The target was a DUF596 domain-containing protein from Acinetobacter, or possibly one domain of it: MEIKQLTPAEITRNDYGFWTHPVLDEYLNQVLGDREFMTNSEHLHMMNYFNINLRQTQMEWDCSEELSDKYWGDGDIDAVAEWQPTQPQGDGWFLVSINDTDDGPIAWWAKEKVA

The starting binder was a nanobody (VHH): DVQLVESGGGLVQPGGSLRLSCAASESIFGRGIMAWYRQGPGEQRELVAVITYPGGTKYADSVKGRFTISRDNAKNMVYLLMSNLRPEDTAVYYCNRLLRRPWGQGTQVTVSS

A model of the two together, with the target as the first chain:
Amino acid sequence: MEIKQLTPAEITRNDYGFWTHPVLDEYLNQVLGDREFMTNSEHLHMMNYFNINLRQTQMEWDCSEELSDKYWGDGDIDAVAEWQPTQPQGDGWFLVSINDTDDGPIAWWAKEKVA
Amino acid sequence: DVQLVESGGGLVQPGGSLRLSCAASESIFGRGIMAWYRQGPGEQRELVAVITYPGGTKYADSVKGRFTISRDNAKNMVYLLMSNLRPEDTAVYYCNRLLRRPWGQGTQVTVSS
Repeated sequence: MEIKQLTPAEITRNDYGFWTHPVLDEYLNQVLGDREFMTNSEHLHMMNYFNINLRQTQMEWDCSEELSDKYWGDGDIDAVAEWQPTQPQGDGWFLVSINDTDDGPIAWWAKEKVA
Repeated sequence: DVQLVESGGGLVQPGGSLRLSCAASESIFGRGIMAWYRQGPGEQRELVAVITYPGGTKYADSVKGRFTISRDNAKNMVYLLMSNLRPEDTAVYYCNRLLRRPWGQGTQVTVSS
């Protein structure tokens, strides 16, 4: 049986600057179906399934003052595409999504757990 | 999950206008990017317009200059003003947060000569 691995992939942000890793997107479609949010238990299950740690970067607290003014001040959605999320400290972090939320755009980073 | 209710659709002659409304419950209240989508008969759902929380807008080329998206953040409302409607605008129109999975029932817009 083939088990899909969550590994670094080409980042292909859409016209709005958003992206979801294709392996992650397939997993989420199967787990969530029509639901919007994972439960805490489902989130932990996903981390164990892919054998990863997750960290997030929030655009509001991460981006430059100029980019913040462009998005939060002027409302210009192009600011999201210009945002380069800061990678978490440490080696091995790779991007798995850039998506919008109630708190603005966020980036998710994954790191394979060491055996 | 998402509780967005679309309304304001109907039958209209070509060249006419309609104003669609999208009401969000307080449980969905947030600073998210909101969007209108549409799905015509036998077609894929397509993005029509987006509006950011501060009010910036972006439109699909097919509706630029004819459609206007707006939002009232205090009332958790999003609107789509459609002008100079054409038969090809016939579709079920959906309101959603940008790139969110759950969809509401939508509101039917039919443009018929």

Residues are numbered sequentially along each chain, without an antibody numbering scheme. Every structure and every verdict on binding here was computed, and none was measured.

The site combined exposed hydrophobic side chains with many acidic ones. The binder's Leu47, Val50, Lys58 and Leu98 lay against target Tyr16, while its Ile33, Leu98 and Leu99 met Phe18. In CDR2, Thr52 and Pro54 rested near target Gly75. The CDR3 arginines at 97, 100 and 101 reached target Glu36, Asp102 and Asp25 between them, and Arg31 in CDR1 paired with target Glu60. Each trial made one or more swaps in the current lead, initially this starting design.

## Trial 1: Arg101Ser

For the Arg101Ser variant, the predicted affinity declined. In CDR3, Arg101 had formed a salt bridge with target Asp25, hydrogen-bonded to Asn29 and lain against Leu28 and Leu32. Serine only grazed target Asp34 and Glu36. It probably lacked the reach of arginine, which offers both a long greasy stem and a charged tip. The starting design remained the lead.

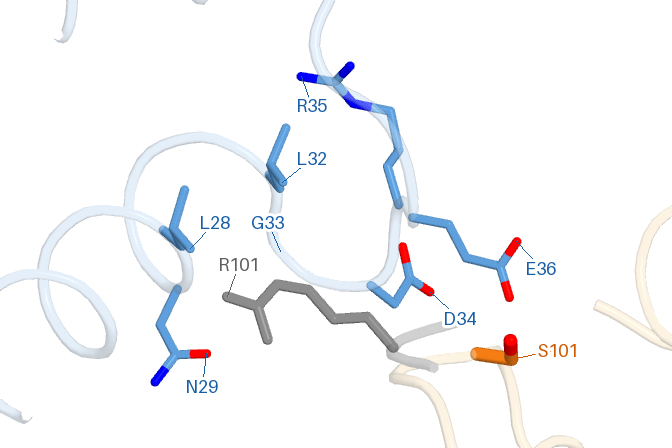
Arg101Ser near target Leu28, Asn29, Leu32, Asp34 and Glu36, with the old side chain gray, the new one orange and target residues blue. Throughout, dashed lines are the polar contacts of just the one model drawn; only those that persist from model to model count as bonds in the text.

## Trial 2: Gly32Asn/Ile33Leu

One would expect the Gly32Asn/Ile33Leu variant to bind more tightly than the current lead. In CDR1, Gly32 had scarcely met the target, whereas Asn32 packed against target Asp102 and hydrogen-bonded to it, backbone included. Leu33 kept isoleucine's contacts with target Phe18, Ile77 and Asp100. Elsewhere, binder Lys58 and Arg101 gained hydrogen bonds to the target backbone, while Arg97 lost its bridge to Asp102. The new amide was a plausible contributor, but neither swap was isolated. Both were carried forward.

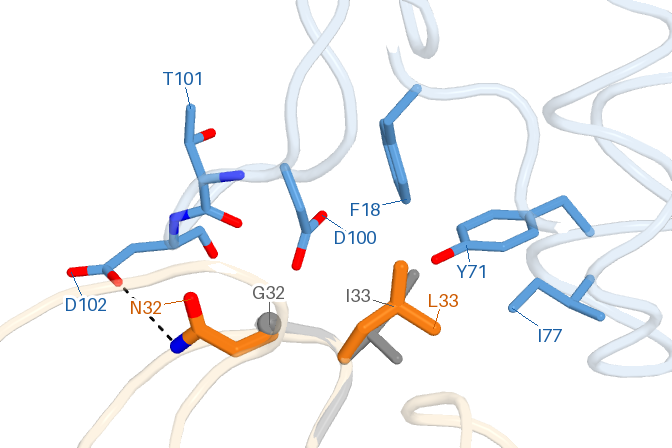
Gly32Asn/Ile33Leu beside target Phe18, Ile77, Asp100 and Asp102.

## Trial 3: Val50Ala/Arg100Pro

After Val50Ala/Arg100Pro, the binder was predicted to hold the target far more loosely. In CDR2, Ala50 still touched target Tyr16, as valine had. Arg100, however, had bridged target Glu36 and Asp102, and proline made no lasting contact. Binder Asn32 also let go of Asp102, although Arg97 picked up a bridge to it. Removing a positive charge from this acidic patch probably hurt, but the smaller residue at 50 may have contributed. The pair was dropped.

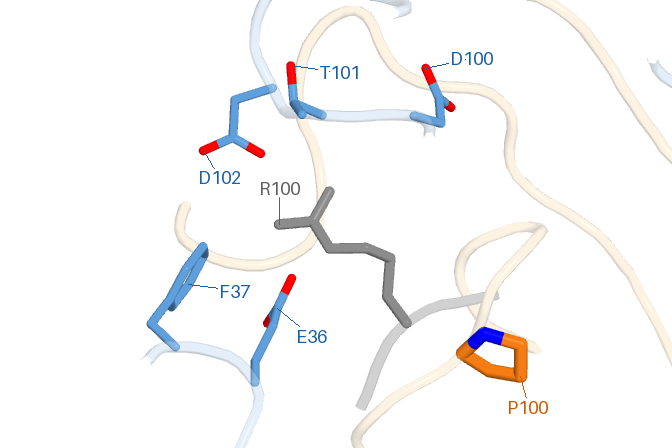
Arg100Pro near target Glu36, Asp100 and Asp102.

## Trial 4: Gly56Tyr/Arg100His

The predicted effect of Gly56Tyr/Arg100His on binding was strongly unfavorable. Gly56 in CDR2 had brushed target Gly75, and Arg100 had paired with Glu36 and Asp102. The variant could not be placed reliably on the target, so its contacts were unknown. A bulky tyrosine might have crowded the interface, and a short, mostly neutral histidine would be a poor substitute for arginine. Neither was kept.

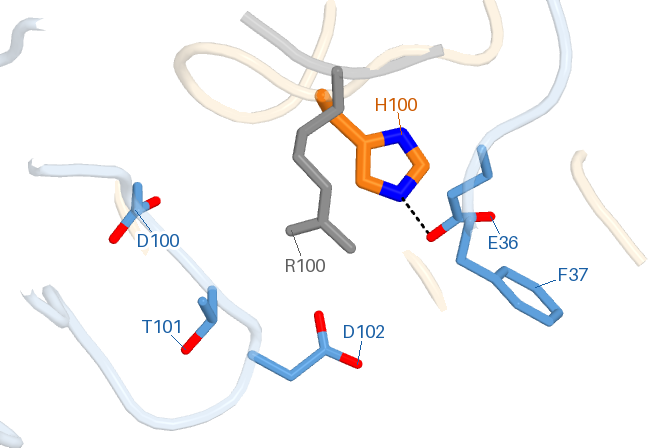
Arg100His near target Glu36, Thr101 and Asp102.

## Trial 5: Ser27Asn

For the Ser27Asn variant, the computed affinity held about steady. Neither small polar residue at this CDR1 position made a stable contact with the target. Binder Asn32 lost its hydrogen bonds to target Asp102, and Leu99 came away from Phe18, with no evident cost. The lead kept Ser27.

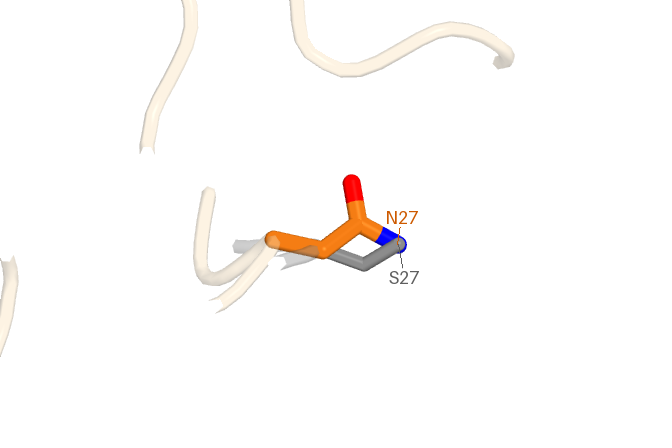
Ser27Asn, with no target residue close enough to be drawn.

## Trial 6: Leu33Tyr

One would expect the Leu33Tyr variant to bind much more weakly than the current lead. Tyrosine kept leucine's packing against target Phe18 and Ile77 and its backbone hydrogen bond to Asp100, trading packing on Asp100 for Tyr71. Binder Asn32 and Lys58 lost hydrogen bonds to the target backbone. A large ring with a polar hydroxyl may have fitted poorly in this largely hydrophobic spot. Leu33 stayed.

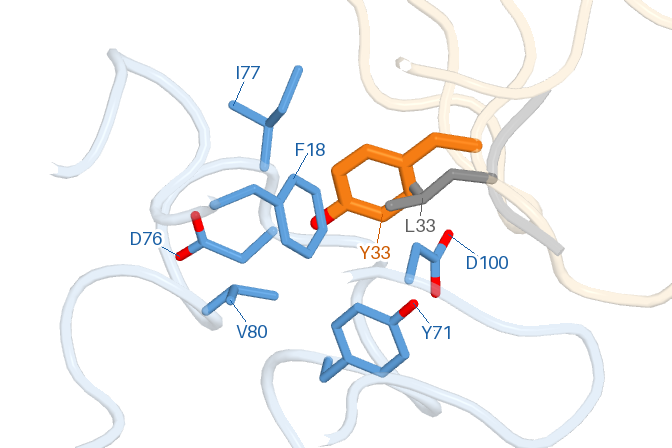
Leu33Tyr among target Phe18, Tyr71, Ile77 and Asp100.

## Trial 7: Gly56Phe

After Gly56Phe, the modelled hold on the target was far looser, and no dependable binding arrangement emerged. This time position 56 changed alone, so a ring there was enough to do the damage. Glycine, just touching target Gly75, may have left little room for a side chain or allowed a backbone turn that other residues resist. The swap was discarded.

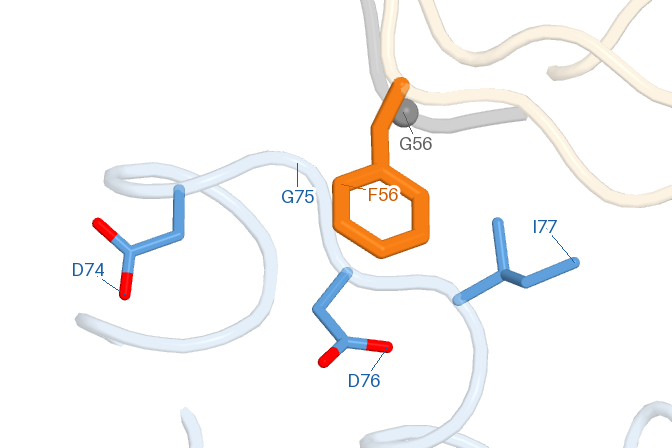
Gly56Phe beside target Asp74, Gly75, Asp76 and Ile77.

## Trial 8: Leu33Phe

The computed effect of Leu33Phe on binding was unfavorable. Phenylalanine retained leucine's contacts and also reached target Tyr16, Tyr71 and Val80, while CDR2 gained contacts with Tyr71 and Gly75. Yet neighboring binder Asn32 lost its hold on target Asp102. The decline was milder than with tyrosine, suggesting that bulk was a problem and the hydroxyl an added one. Despite its wider contacts, the variant was set aside.

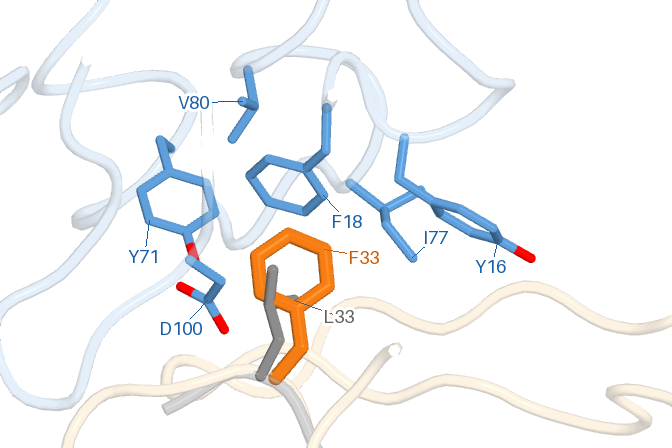
Leu33Phe among target Tyr16, Phe18, Tyr71, Ile77 and Val80.

## Trial 9: Arg100Leu

For the Arg100Leu variant, the predicted affinity fell sharply. Leucine merely brushed target Glu36, where arginine had bridged both Glu36 and Asp102. Binder Arg97 gained a bridge to Asp102, but Asn32 lost its hydrogen bonds there and Arg31 left target Trp72. This single swap supported the inference from the earlier pairs that the acidic patch favored a long, positive side chain at 100. Arginine was retained.

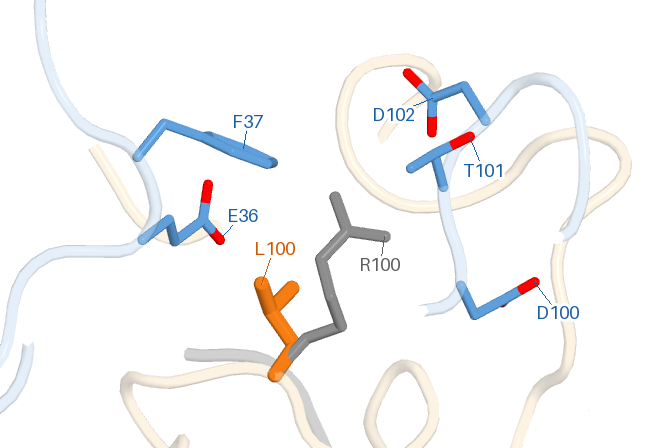
Arg100Leu facing target Glu36, Asp100 and Asp102.

## Trial 10: Leu33Pro

One would expect the Leu33Pro variant to bind more tightly than the current lead. Proline gave up leucine's packing and, having no backbone NH, the hydrogen bond to target Asp100. It only skimmed Tyr71 and Asp100. Binder Pro54 gained contact with target Asp74 and Arg100 with Thr101, but Arg31 left Glu60 and Trp72, and Asn32 lost its bond to the Asp102 backbone.

These contacts did not explain the gain. A compact, rigid residue may have steadied CDR1 or let the other loops settle, which would fit the poor showing of the aromatics. Pro33 joined Asn32 in the lead.

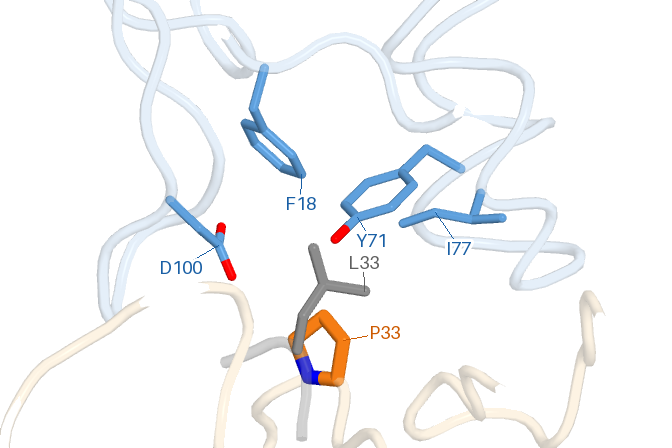
Leu33Pro near target Phe18, Tyr71, Ile77 and Asp100.

## Trial 11: Ser27Asn

After Ser27Asn, now made alongside Pro33, the binder was predicted to hold on far more loosely. Again neither residue at 27 steadily touched the target, and the contacts offered no explanation. The same swap had been neutral alongside Leu33, so its effect may have depended on the shape of CDR1, or reflected variability in the prediction. Ser27 was kept.

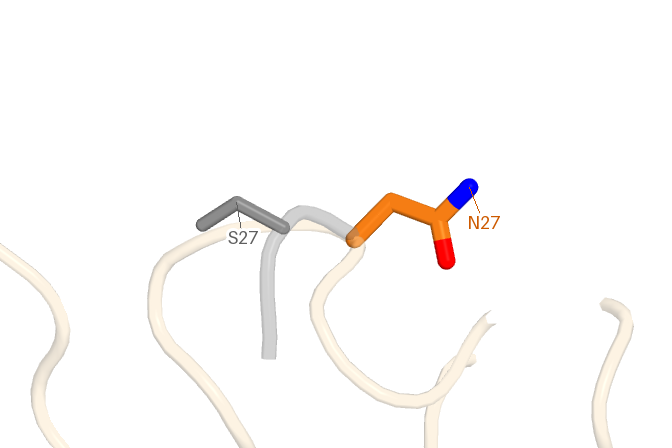
Ser27Asn, shown without target residues because none lies nearby.

## Trial 12: Leu99Phe

The predicted effect of Leu99Phe on binding was favorable. In the current lead, this CDR3 leucine had only grazed target Asn14. Phenylalanine packed against Asn14, Tyr16 and Phe18, with no changes noted elsewhere. Its broad, flat ring probably covered aromatic surface that leucine had left exposed. The new lead carried Asn32, Pro33 and Phe99.

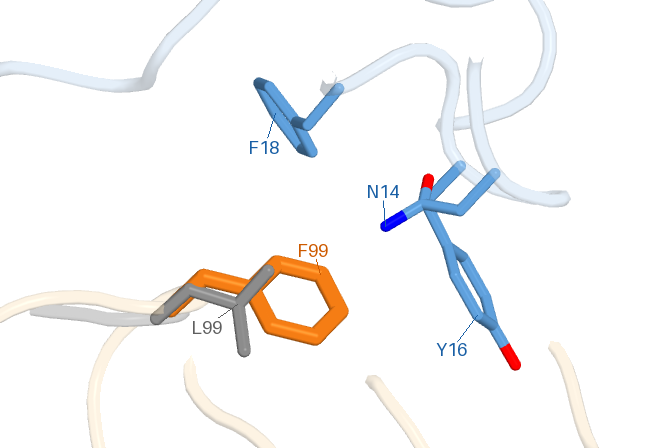
Leu99Phe beside target Asn14, Tyr16 and Phe18.

## Trial 13: Pro54Val

For the Pro54Val variant, the modelled affinity was essentially unchanged. Proline in CDR2 had rested on target Asp74 and Gly75, while valine lightly touched the stretch from Trp72 to Gly75. Another small nonpolar residue apparently served about as well, but with no advantage Pro54 stayed.

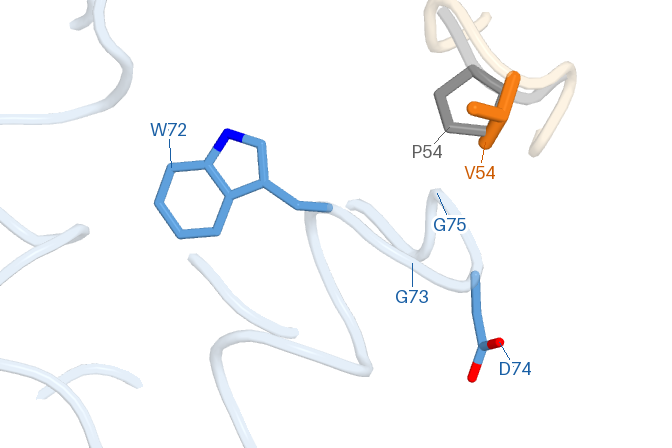
Pro54Val along target Trp72, Gly73, Asp74 and Gly75.

## Trial 14: Phe99Glu/Arg101Gly

One would expect the Phe99Glu/Arg101Gly variant to bind far more weakly than the current lead. Phe99 had covered the target's aromatic patch. Arg101 had by now lain along target Leu32, Asp34, Arg35 and Glu36, hydrogen-bonding to Asn29 and the Gly33 backbone. No trustworthy complex was obtained for the variant. Adding a negative charge near an acidic surface and removing the arginine were both plausible causes, and the pair was dropped.

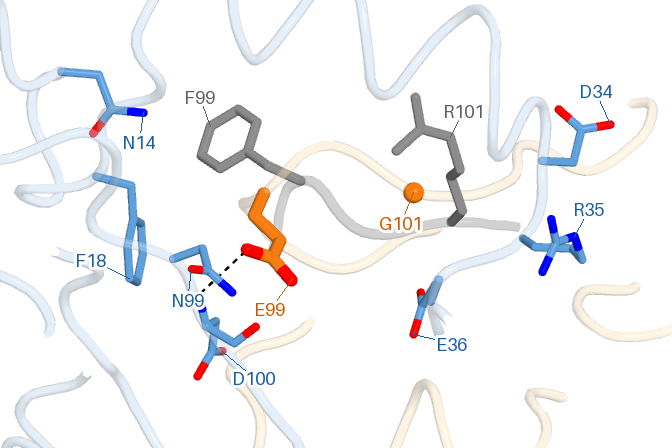
Phe99Glu/Arg101Gly near target Asn14, Phe18, Asp34, Arg35 and Glu36.

## Trial 15: Phe99Arg/Arg100Phe

After Phe99Arg/Arg100Phe, the computed hold on the target was far looser, and the binder's placement was uncertain. The swaps preserved composition and net charge, but took the ring from target Tyr16 and Phe18 and the arginine from Glu36 and Asp102. Their separate effects were unknown, yet the result suggested that each kind of chemistry had to face its own patch. The lead was unchanged.

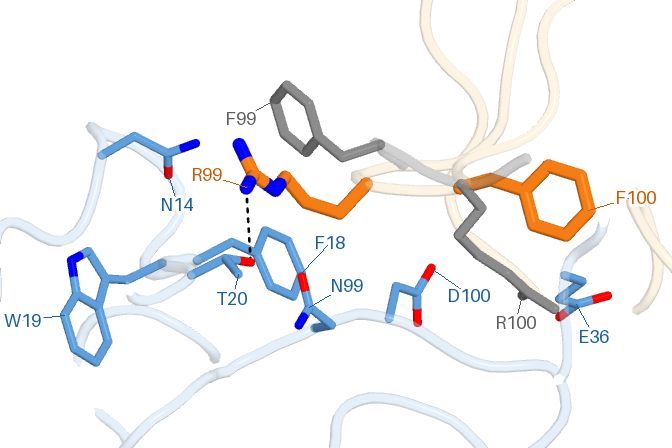
Phe99Arg/Arg100Phe near target Asn14, Phe18, Glu36 and Asp100.

## Trial 16: Gly56Ser

The modelled effect of Gly56Ser on binding was unfavorable. Serine brushed target Asp74 as well as Gly75, and binder Leu98 gained contact with target Ile77, so lost contacts did not explain it. Even this small side chain cost something, though less than phenylalanine, consistent with tight space or a turn that preferred glycine. Gly56 remained.

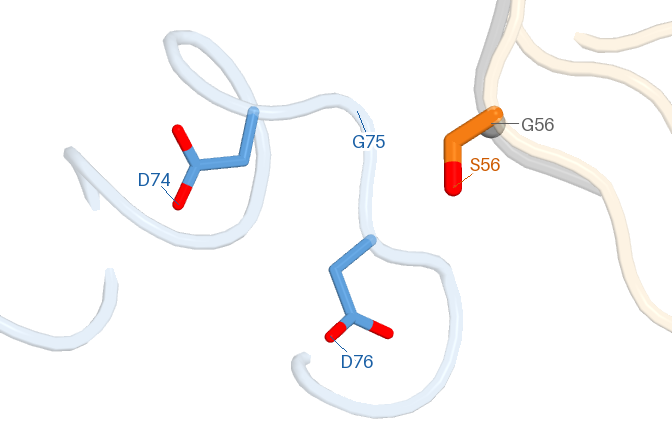
Gly56Ser next to target Asp74, Gly75 and Asp76.

## Trial 17: Pro54Ser/Arg101His

For the Pro54Ser/Arg101His variant, the predicted affinity dropped steeply. Serine only skimmed the target's Gly73 to Gly75, where proline had packed on Asp74 and Gly75. Histidine still lay against target Asp34, Arg35 and Glu36, but lost arginine's contact with Leu32 and hydrogen bonds to Asn29 and Gly33. New packing by binder Leu98 and Arg100 did not compensate. The first trial pointed to the arginine as a likely cause, although Ser54 was never tested alone. Neither swap was kept.

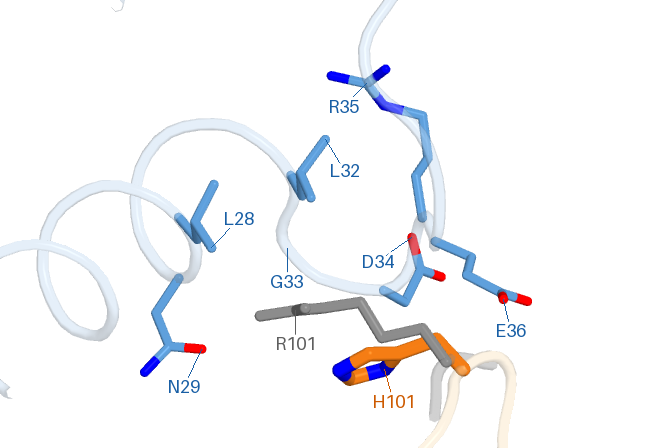
Arg101His near target Asn29, Leu32, Gly33, Asp34, Arg35 and Glu36.

## Trial 18: Phe99Gly

One would expect the Phe99Gly variant to bind much more weakly than the current lead. Glycine kept none of the ring's packing against target Asn14, Tyr16 and Phe18, and binder Arg100 gained only some packing on Glu36. Uncovering the aromatic patch, perhaps together with a floppier CDR3, was the likely cost. Phe99 stayed.

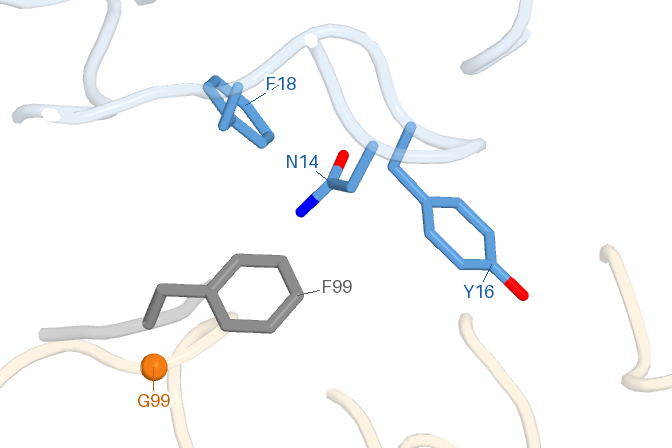
Phe99Gly beside target Asn14, Tyr16 and Phe18.

## The resulting design

The best design came from trial 12 and differed from the start by Gly32Asn/Ile33Pro/Leu99Phe. It was predicted to bind far better than the starting nanobody, with a confidently modelled interface.

Its sequence was: DVQLVESGGGLVQPGGSLRLSCAASESIFGRNPMAWYRQGPGEQRELVAVITYPGGTKYADSVKGRFTISRDNAKNMVYLLMSNLRPEDTAVYYCNRLFRRPWGQGTQVTVSS

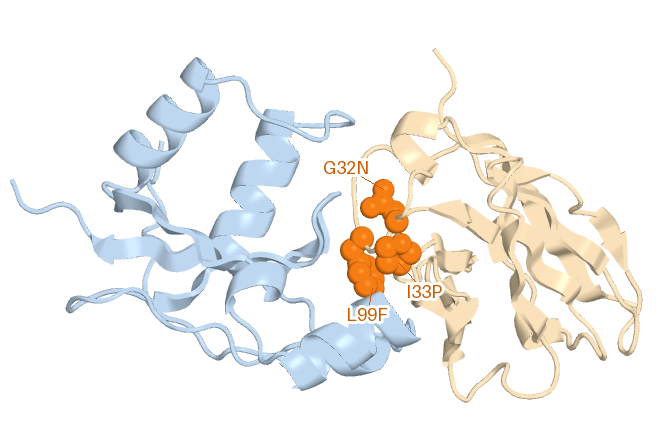
The whole final complex, with the target pale blue, the binder pale orange and the side chains that differ from the start as orange spheres.

## What this target wants

The predictions favored a CDR3 that matched adjoining patches: phenylalanine at 99 against target Asn14, Tyr16 and Phe18, arginine at 100 against Glu36 and Asp102, and arginine at 101 reaching Asn29 and the Leu32 to Glu36 stretch. Binder Arg97 added salt bridges to the same acids, while Leu47, Val50, Lys58 and Leu98 covered the aromatic patch and Thr52 bonded to the Gly75 backbone, though none of these was varied alone.

In CDR1, the predictions preferred compact proline at 33, with Asn32 hydrogen-bonding to target Asp102, although asparagine's own contribution was never isolated. In CDR2, they favored glycine at 56 and accepted proline or valine at 54.

They argued against aromatic rings at 33, side chains at 56, stripping or displacing the ring at 99, and replacing the arginines at 100 and 101. They also cautioned against judging by contacts alone: Phe33 touched more of the target and fared worse, Pro33 touched less and fared better, and Ser27Asn ranged from neutral to strongly unfavorable without any steady contact at all.